# Fitting a nanobody to an endonuclease/exonuclease/phosphatase domain

The starting design is a 123-residue nanobody set against an endonuclease/exonuclease/phosphatase domain-containing protein. Its three binding loops, CDR1 to CDR3, gather around a target helix.

Target: MNGTPLRFADTHLTTINDGERIEQVNAIVALLKDAPEATLLVGDLNAVPTSTEVKTLTTHWTDTWPQKGFGLGLTSPVPVPTKRIDYHLHSAQLVPTAAAVPVSFASDHFPVAATYSLS

Starting nanobody: QVQLQESGGGLVQPGGSLRLSCAASGDILLLLTVGWYRQAPGHQRELVAVKGLTRGPRYTESVKGRFTISRDNARKMVYLQMNSLKPEDTAVYYCNADAVALSGGAYRIGNYWGQGTQVTVSS

Predicted structure:
Amino acid sequence: MNGTPLRFADTHLTTINDGERIEQVNAIVALLKDAPEATLLVGDLNAVPTSTEVKTLTTHWTDTWPQKGFGLGLTSPVPVPTKRIDYHLHSAQLVPTAAAVPVSFASDHFPVAATYSLS
Amino acid sequence: QVQLQESGGGLVQPGGSLRLSCAASGDILLLLTVGWYRQAPGHQRELVAVKGLTRGPRYTESVKGRFTISRDNARKMVYLQMNSLKPEDTAVYYCNADAVALSGGAYRIGNYWGQGTQVTVSS
């Protein structure tokens, strides 16, 4: 049986507050900041680029969208997005070569797609 | 691939207790915020309880004092102890978690749902 992530995408329920998002971000930084290998972090940060959460992450990794995306990169909500809250963040060993937000109605967020080369 | 699997649901009399378990599997490096939701027939899914790594727990008002969320980070388990159960608690209960996982060579930050476990409180 398929899971139920589709149904959560159709509601406006939120379980995360600002204090919990900061805690999450700090844990991710602690886990990954000293990794020696090429690193790509992807996913829904539920935060806009100007947020403390995203700024904290971008102290350590580079946001792909401003480098290779065309336009605002808005991902949520579907069908008429107003926010960019889905990200690719990469280490210096990865060089983005393309980025897009393909239109898709499989979720309440549009996906972010990007390509990279190793330098 | 990250998967959450609930267990421990069932039929119980009013005033009884159940303990729900949620096992997280896959290449999970870290569970972040975890929680339990429930959905009764004809109703929207609602938050029951949430717990961060250090923050929380928090509960919806109707379950405060009766339900307790807990987590075992090493085993990647989430629990909901449900005491003093009422017919109004009858629902499918879903585990939800934010996690960092390795997927396809990337560290993926995602939110994941379990399949749900039925809790029925009935005389």

Numbering runs sequentially along each chain and follows no antibody scheme. The nanobody's Thr33 and Asp98 hydrogen-bond to target Gln24, its Leu53 and Thr54 bond to Glu23, and its Arg58 forms a salt bridge with Glu20. Its Tyr107 and Ile109 add nonpolar contacts farther along the helix.

All structures and outcomes here are computed, and none has been confirmed by experiment. Each step swaps one or two nanobody residues in the baseline, the best design up to that point.

## 1. What does L32Y do?

The nanobody's Leu32, in CDR1, rests against target Gln24. With tyrosine there, the design underperforms in silico, and its placement becomes uncertain. The larger, rigid ring may fit poorly against the helix.

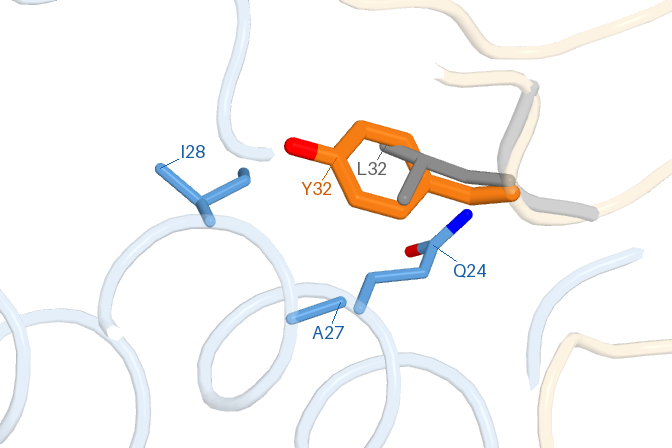
L32Y is overlaid on the earlier pose near target Gln24, Ala27 and Ile28, with the old side chain gray, the new one orange and the target blue. The close-ups each come from a single predicted structure, whose polar contacts are dashed; the text goes by what most predictions agree on, which may be fewer bonds.

## 2. How does T33V/Y107W fare?

Thr33 in CDR1 hydrogen-bonds to target Gln24, while Tyr107 in CDR3 leans on target Leu32. The pair underperforms, leaving no reliable pose. Valine lacks threonine's hydroxyl and tryptophan is bulkier than tyrosine, so either could be responsible.

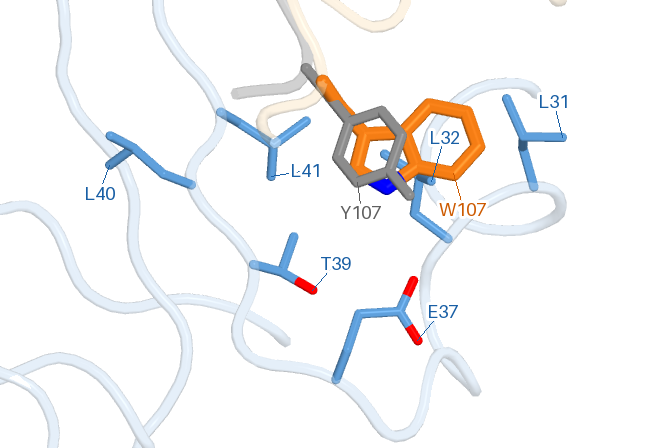
Y107W is overlaid on the earlier pose near target Leu32, Thr39 and Leu41.

## 3. What about Y107W alone?

This time only the tyrosine touching target Leu32 changes. Again the variant underperforms and cannot be placed with confidence. Tryptophan is therefore enough to hurt, perhaps through its size, while the effect of T33V remains unknown.

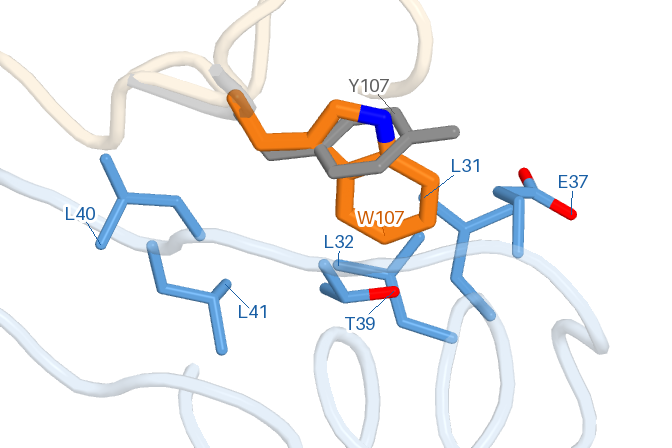
Y107W is superimposed on the earlier pose beside target Leu31, Leu32 and Leu41.

## 4. Does V100S make a difference?

Val100 in CDR3 has no consistent contact with the target. Serine underperforms it, and the pose is left in doubt. No lost contact explains this, though valine may support the loop's shape or a nonpolar surface.

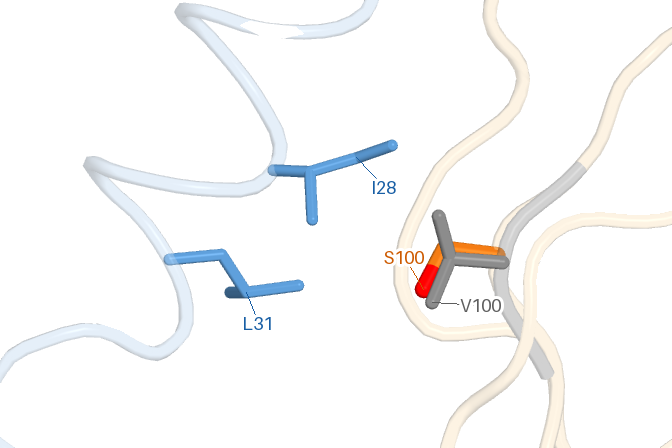
V100S is laid over the earlier pose near target Ile28 and Leu31.

## 5. What comes of L30R/R58P?

Leu30 in CDR1 grazes target Ala27, and Arg58 in CDR2 pairs with target Glu20. In silico, this variant underperforms the baseline and finds no dependable placement. It brings charge to a nonpolar spot, removes a salt bridge partner and constrains the backbone, and these possible costs cannot be separated.

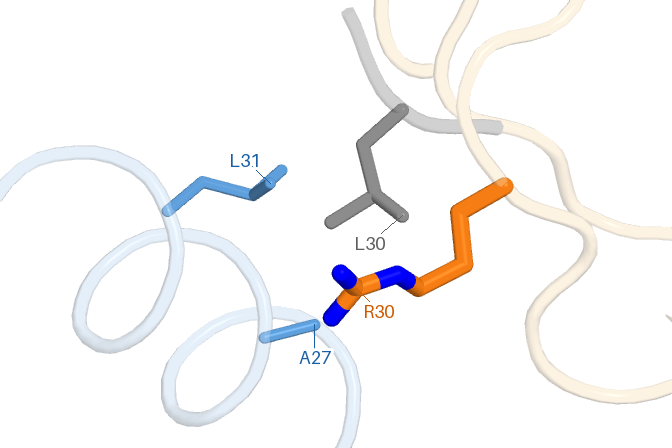
L30R is shown with target Ala27 and Leu31.

## 6. What happens with R55S?

Arg55 in CDR2 lies against target Gly19 and Glu20. Serine outperforms it, and this design becomes the baseline.

Ser55 hydrogen-bonds to target Glu23, and the nanobody shifts so that CDR3's Ala106 and Tyr107 meet Val42 and Leu41 on a target strand. Shedding the long arginine may let the whole binder settle more closely.

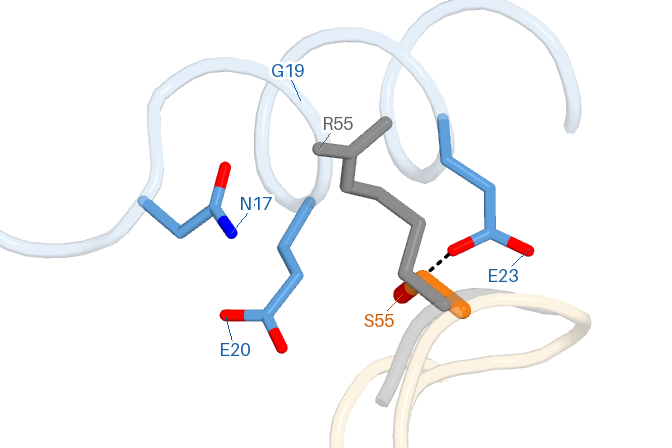
R55S is shown with target Gly19, Glu20 and Glu23.

## 7. Does G110D matter?

Gly110 in CDR3 makes no lasting target contact. With aspartate, the design performs about as well as the baseline and is not kept.

In a shifted pose, Asp110 hydrogen-bonds to target His12, and the nanobody gains contacts with Ile16 and Asn17. It also loses packing against Ala27, Ile28 and Leu40, so the changes may cancel.

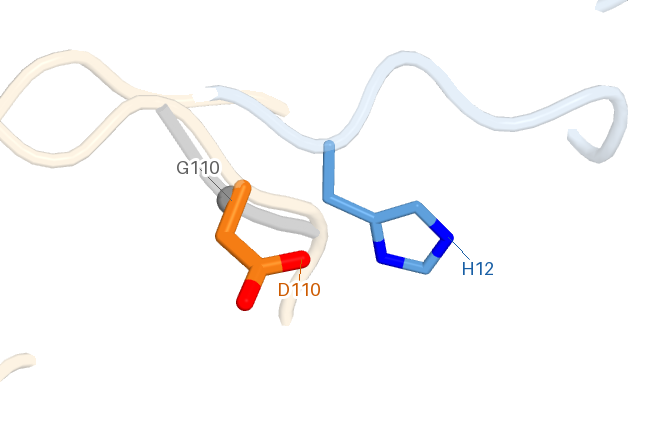
G110D is shown near target His12, with the old binder overlaid on the new pose.

## 8. How does S55G/G56T compare?

In CDR2, Ser55 bonds to target Glu23, while Gly56 has no regular partner. The result is a draw, and the baseline stays.

Neither new residue holds a contact, and a change in pose costs Leu53 its backbone bond to Glu23. This suggests that avoiding bulk at position 55 matters more than serine's hydrogen bond, although the second swap clouds the comparison.

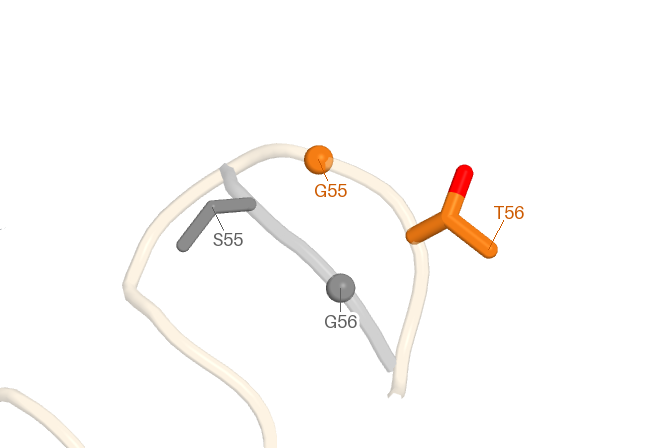
S55G/G56T is shown with the old binder overlaid on the new pose and no target residue close enough to draw.

## 9. What does D98E change?

Asp98 in CDR3 touches and hydrogen-bonds to target Gln24. The glutamate version outperforms the baseline in silico and replaces it.

Glu98 forms a salt bridge with target Arg21, probably helped by its extra methylene of reach. The pose adjusts, and CDR2 gives up three hydrogen bonds to Glu23 as Leu53 bonds to Glu20 and packs against Gln24. The nanobody's Leu30 also reaches target Ile28.

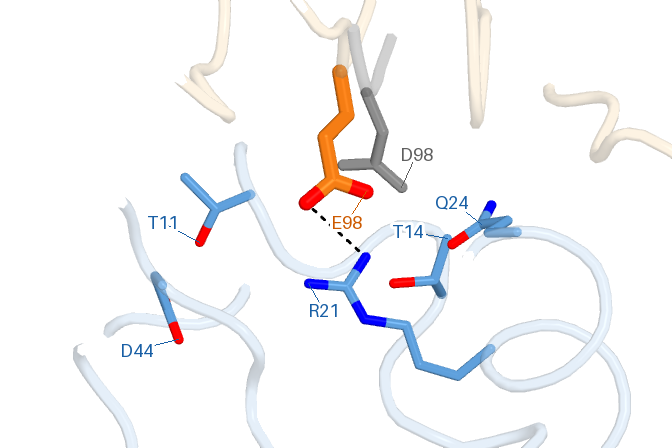
D98E is shown with target Arg21, Gln24 and Asp44.

## 10. What does G110D do in this setting?

With Glu98 in place, Gly110 still has no stable target contact. The swap leaves performance essentially unchanged and is set aside. Asp110 finds no partner here, so its earlier bond to target His12 appears to depend on the pose.

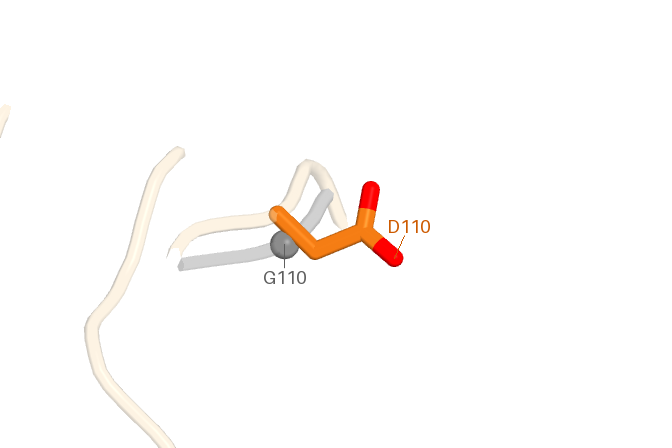
G110D is shown with no target residue near enough to draw.

## 11. And S103R?

Ser103 is another CDR3 residue with no persistent target contact. Arginine comes out level with it, so the baseline holds. The pose moves, but Arg103 engages nothing consistently, which fits the neutral result.

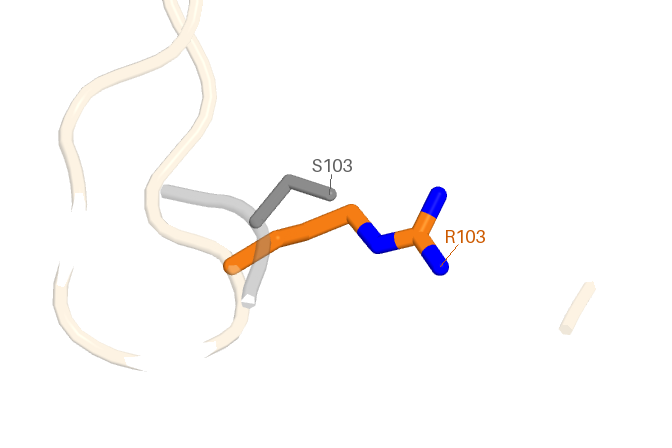
S103R is shown without target residues, as none lies close enough.

## 12. What does S103R/G110D do as a pair?

Neither Ser103 nor Gly110 holds on to the target in the baseline. Together, the swaps outperform it, and both are carried forward.

The contacts do not explain why, since neither new residue gains a steady partner and Thr54 loses a hydrogen bond to target Glu23. Each swap was neutral alone, so they may jointly influence the shape of CDR3.

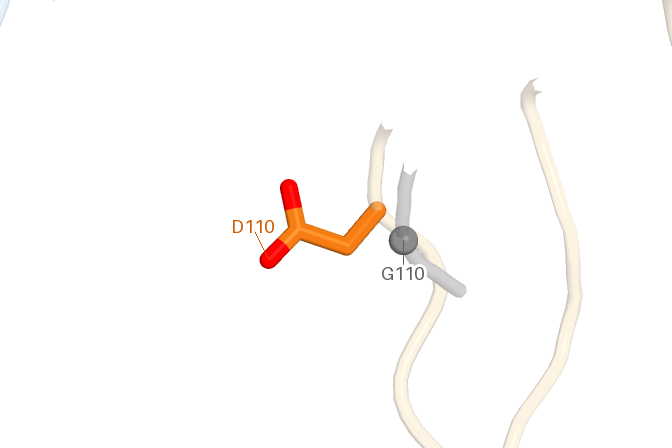
The G110D half of the pair is shown with no target residue in drawing range.

## 13. Where does T33S/R108E lead?

Thr33 bonds to target Gln24, and Arg108 in CDR3 lies against target Val42. This combination underperforms by a wide margin.

Both contacts survive, but the pose shifts and Ser55 loses a backbone bond to target Glu20. Removing threonine's methyl or reversing the charge at 108 could be the cause, and neither is tested alone.

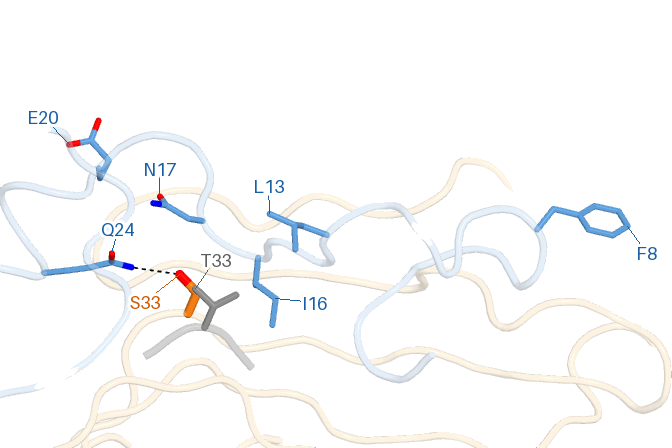
T33S is shown with target Ile16, Glu20 and Gln24.

## 14. What is the effect of L30Y?

The nanobody's Leu30 now nestles against target Ala27, Ile28 and Leu31. Tyrosine underperforms badly, with no trustworthy pose. This nonpolar patch on the helix probably suits leucine better than a large ring with a polar tip.

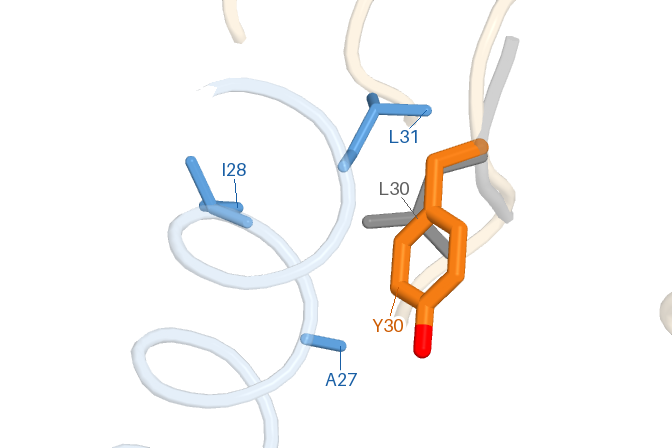
L30Y is overlaid on the earlier pose beside target Ala27, Ile28 and Leu31.

## 15. How does G52D turn out?

Gly52 in CDR2 just brushes target Glu20. The swap underperforms heavily in silico, and the binding position is unresolved. Aspartate plausibly crowds the spot and puts one negative charge beside another.

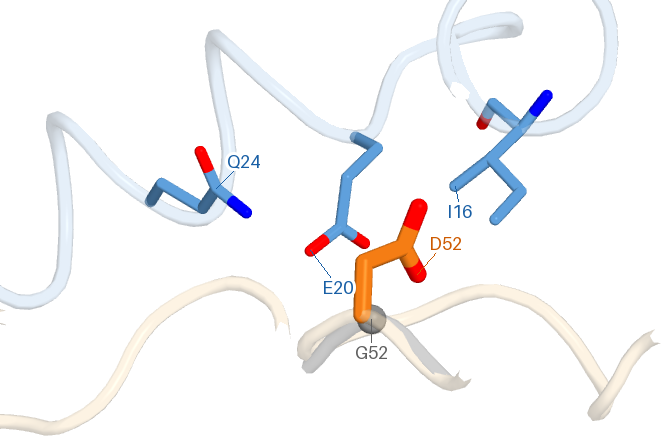
G52D is laid over the earlier pose near target Ile16, Glu20 and Gln24.

## 16. What follows from L53A?

Leu53 bonds to target Glu20 through its backbone and rests its side chain on Gln24. Alanine underperforms it by a long way.

Ala53 only skims Glu20, and the nanobody moves. Thr54 loses both bonds to Glu20, although Thr33 picks one up and Thr54 gains one to Glu23. Leucine's side chain likely braces the loop in position for its hydrogen bonds.

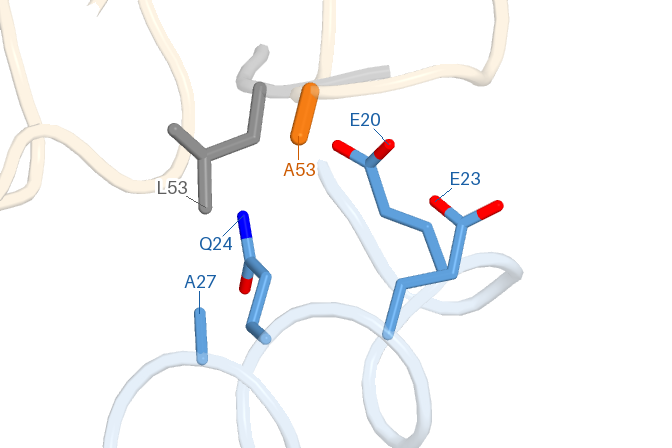
L53A is shown with target Glu20, Glu23, Gln24 and Ala27.

## 17. What about L53F/R108W?

Leu53 contacts target Glu20 and Gln24, and Arg108 contacts target Val42. The design with two aromatic replacements underperforms.

Yet Phe53 keeps the backbone bond and extends its packing to Glu23 and Ala27, Trp108 stays on Val42, and Thr54 gains a bond to Glu23. These contacts offer no explanation for the decline, which cannot be assigned to either swap.

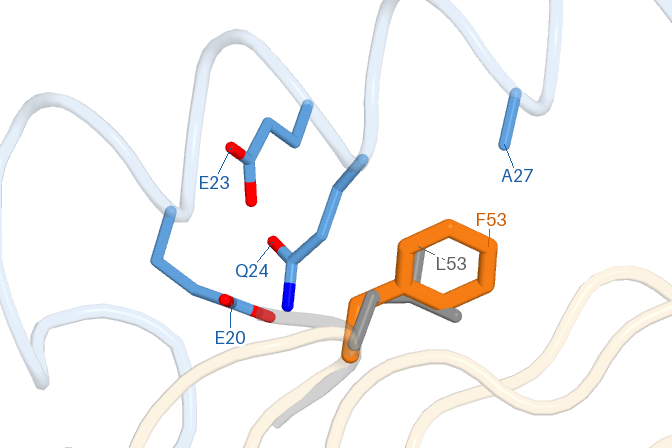
L53F is shown with target Glu20, Glu23, Gln24 and Ala27.

## 18. What does L30M/L32N do?

In CDR1, Leu30 covers target Ala27, Ile28 and Leu31, while Leu32 covers Gln24 and Ile28. The variant sharply underperforms, and no clear pose emerges. Flexible methionine and polar asparagine may together loosen the nonpolar fit, but their shares are unknown.

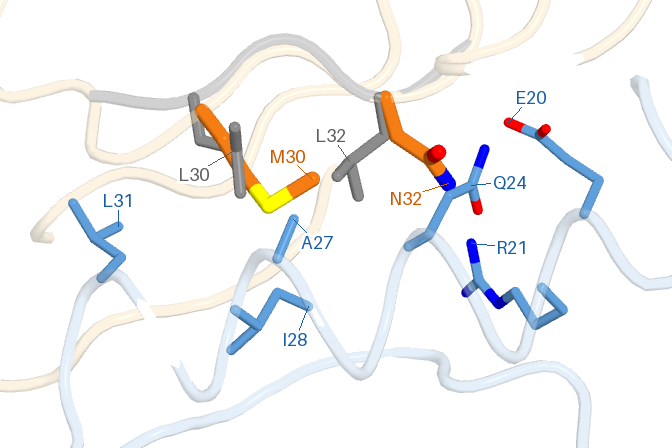
L30M/L32N is overlaid on the earlier pose near target Gln24, Ala27, Ile28 and Leu31.

## Which design comes out best?

The design from step 12, carrying R55S/D98E/S103R/G110D, far outperforms the start in silico. Its interface is predicted with moderate confidence.

Final nanobody: QVQLQESGGGLVQPGGSLRLSCAASGDILLLLTVGWYRQAPGHQRELVAVKGLTSGPRYTESVKGRFTISRDNARKMVYLQMNSLKPEDTAVYYCNAEAVALRGGAYRIDNYWGQGTQVTVSS

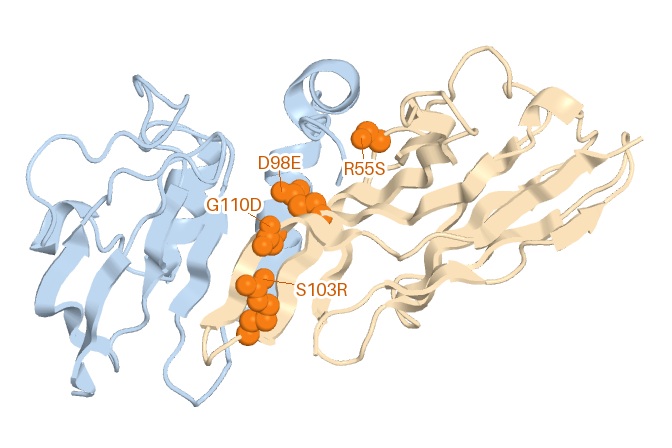
The final complex is shown with the target pale blue, the binder pale orange and the side chains that differ from the start as orange spheres.

## What does this target want from a binder?

The predictions favor nonpolar cover for the target helix around Ala27, Ile28 and Leu31, supplied mainly by binder leucines at 30 and 32 and valine at 100. The helix's polar residues take matching partners: Thr33 for target Gln24, and a glutamate at 98 long enough to reach target Arg21.

Target Glu20 collects hydrogen bonds from binder residues 53 to 55. Here the predictions favor glycine at 52, leucine at 53, threonine at 54 and a small residue such as serine at 55. Along the target strand, Tyr107 and Ile109 pack against Leu41 and make backbone bonds to Leu40 and Val42. Arg103 and Asp110 help only as a pair, with no steady target contact.

The swaps to avoid are tyrosine at 30 or 32, tryptophan at 107, serine at 100, aspartate beside target Glu20 at 52, and alanine at 53. Extra contacts alone do not ensure better predicted binding.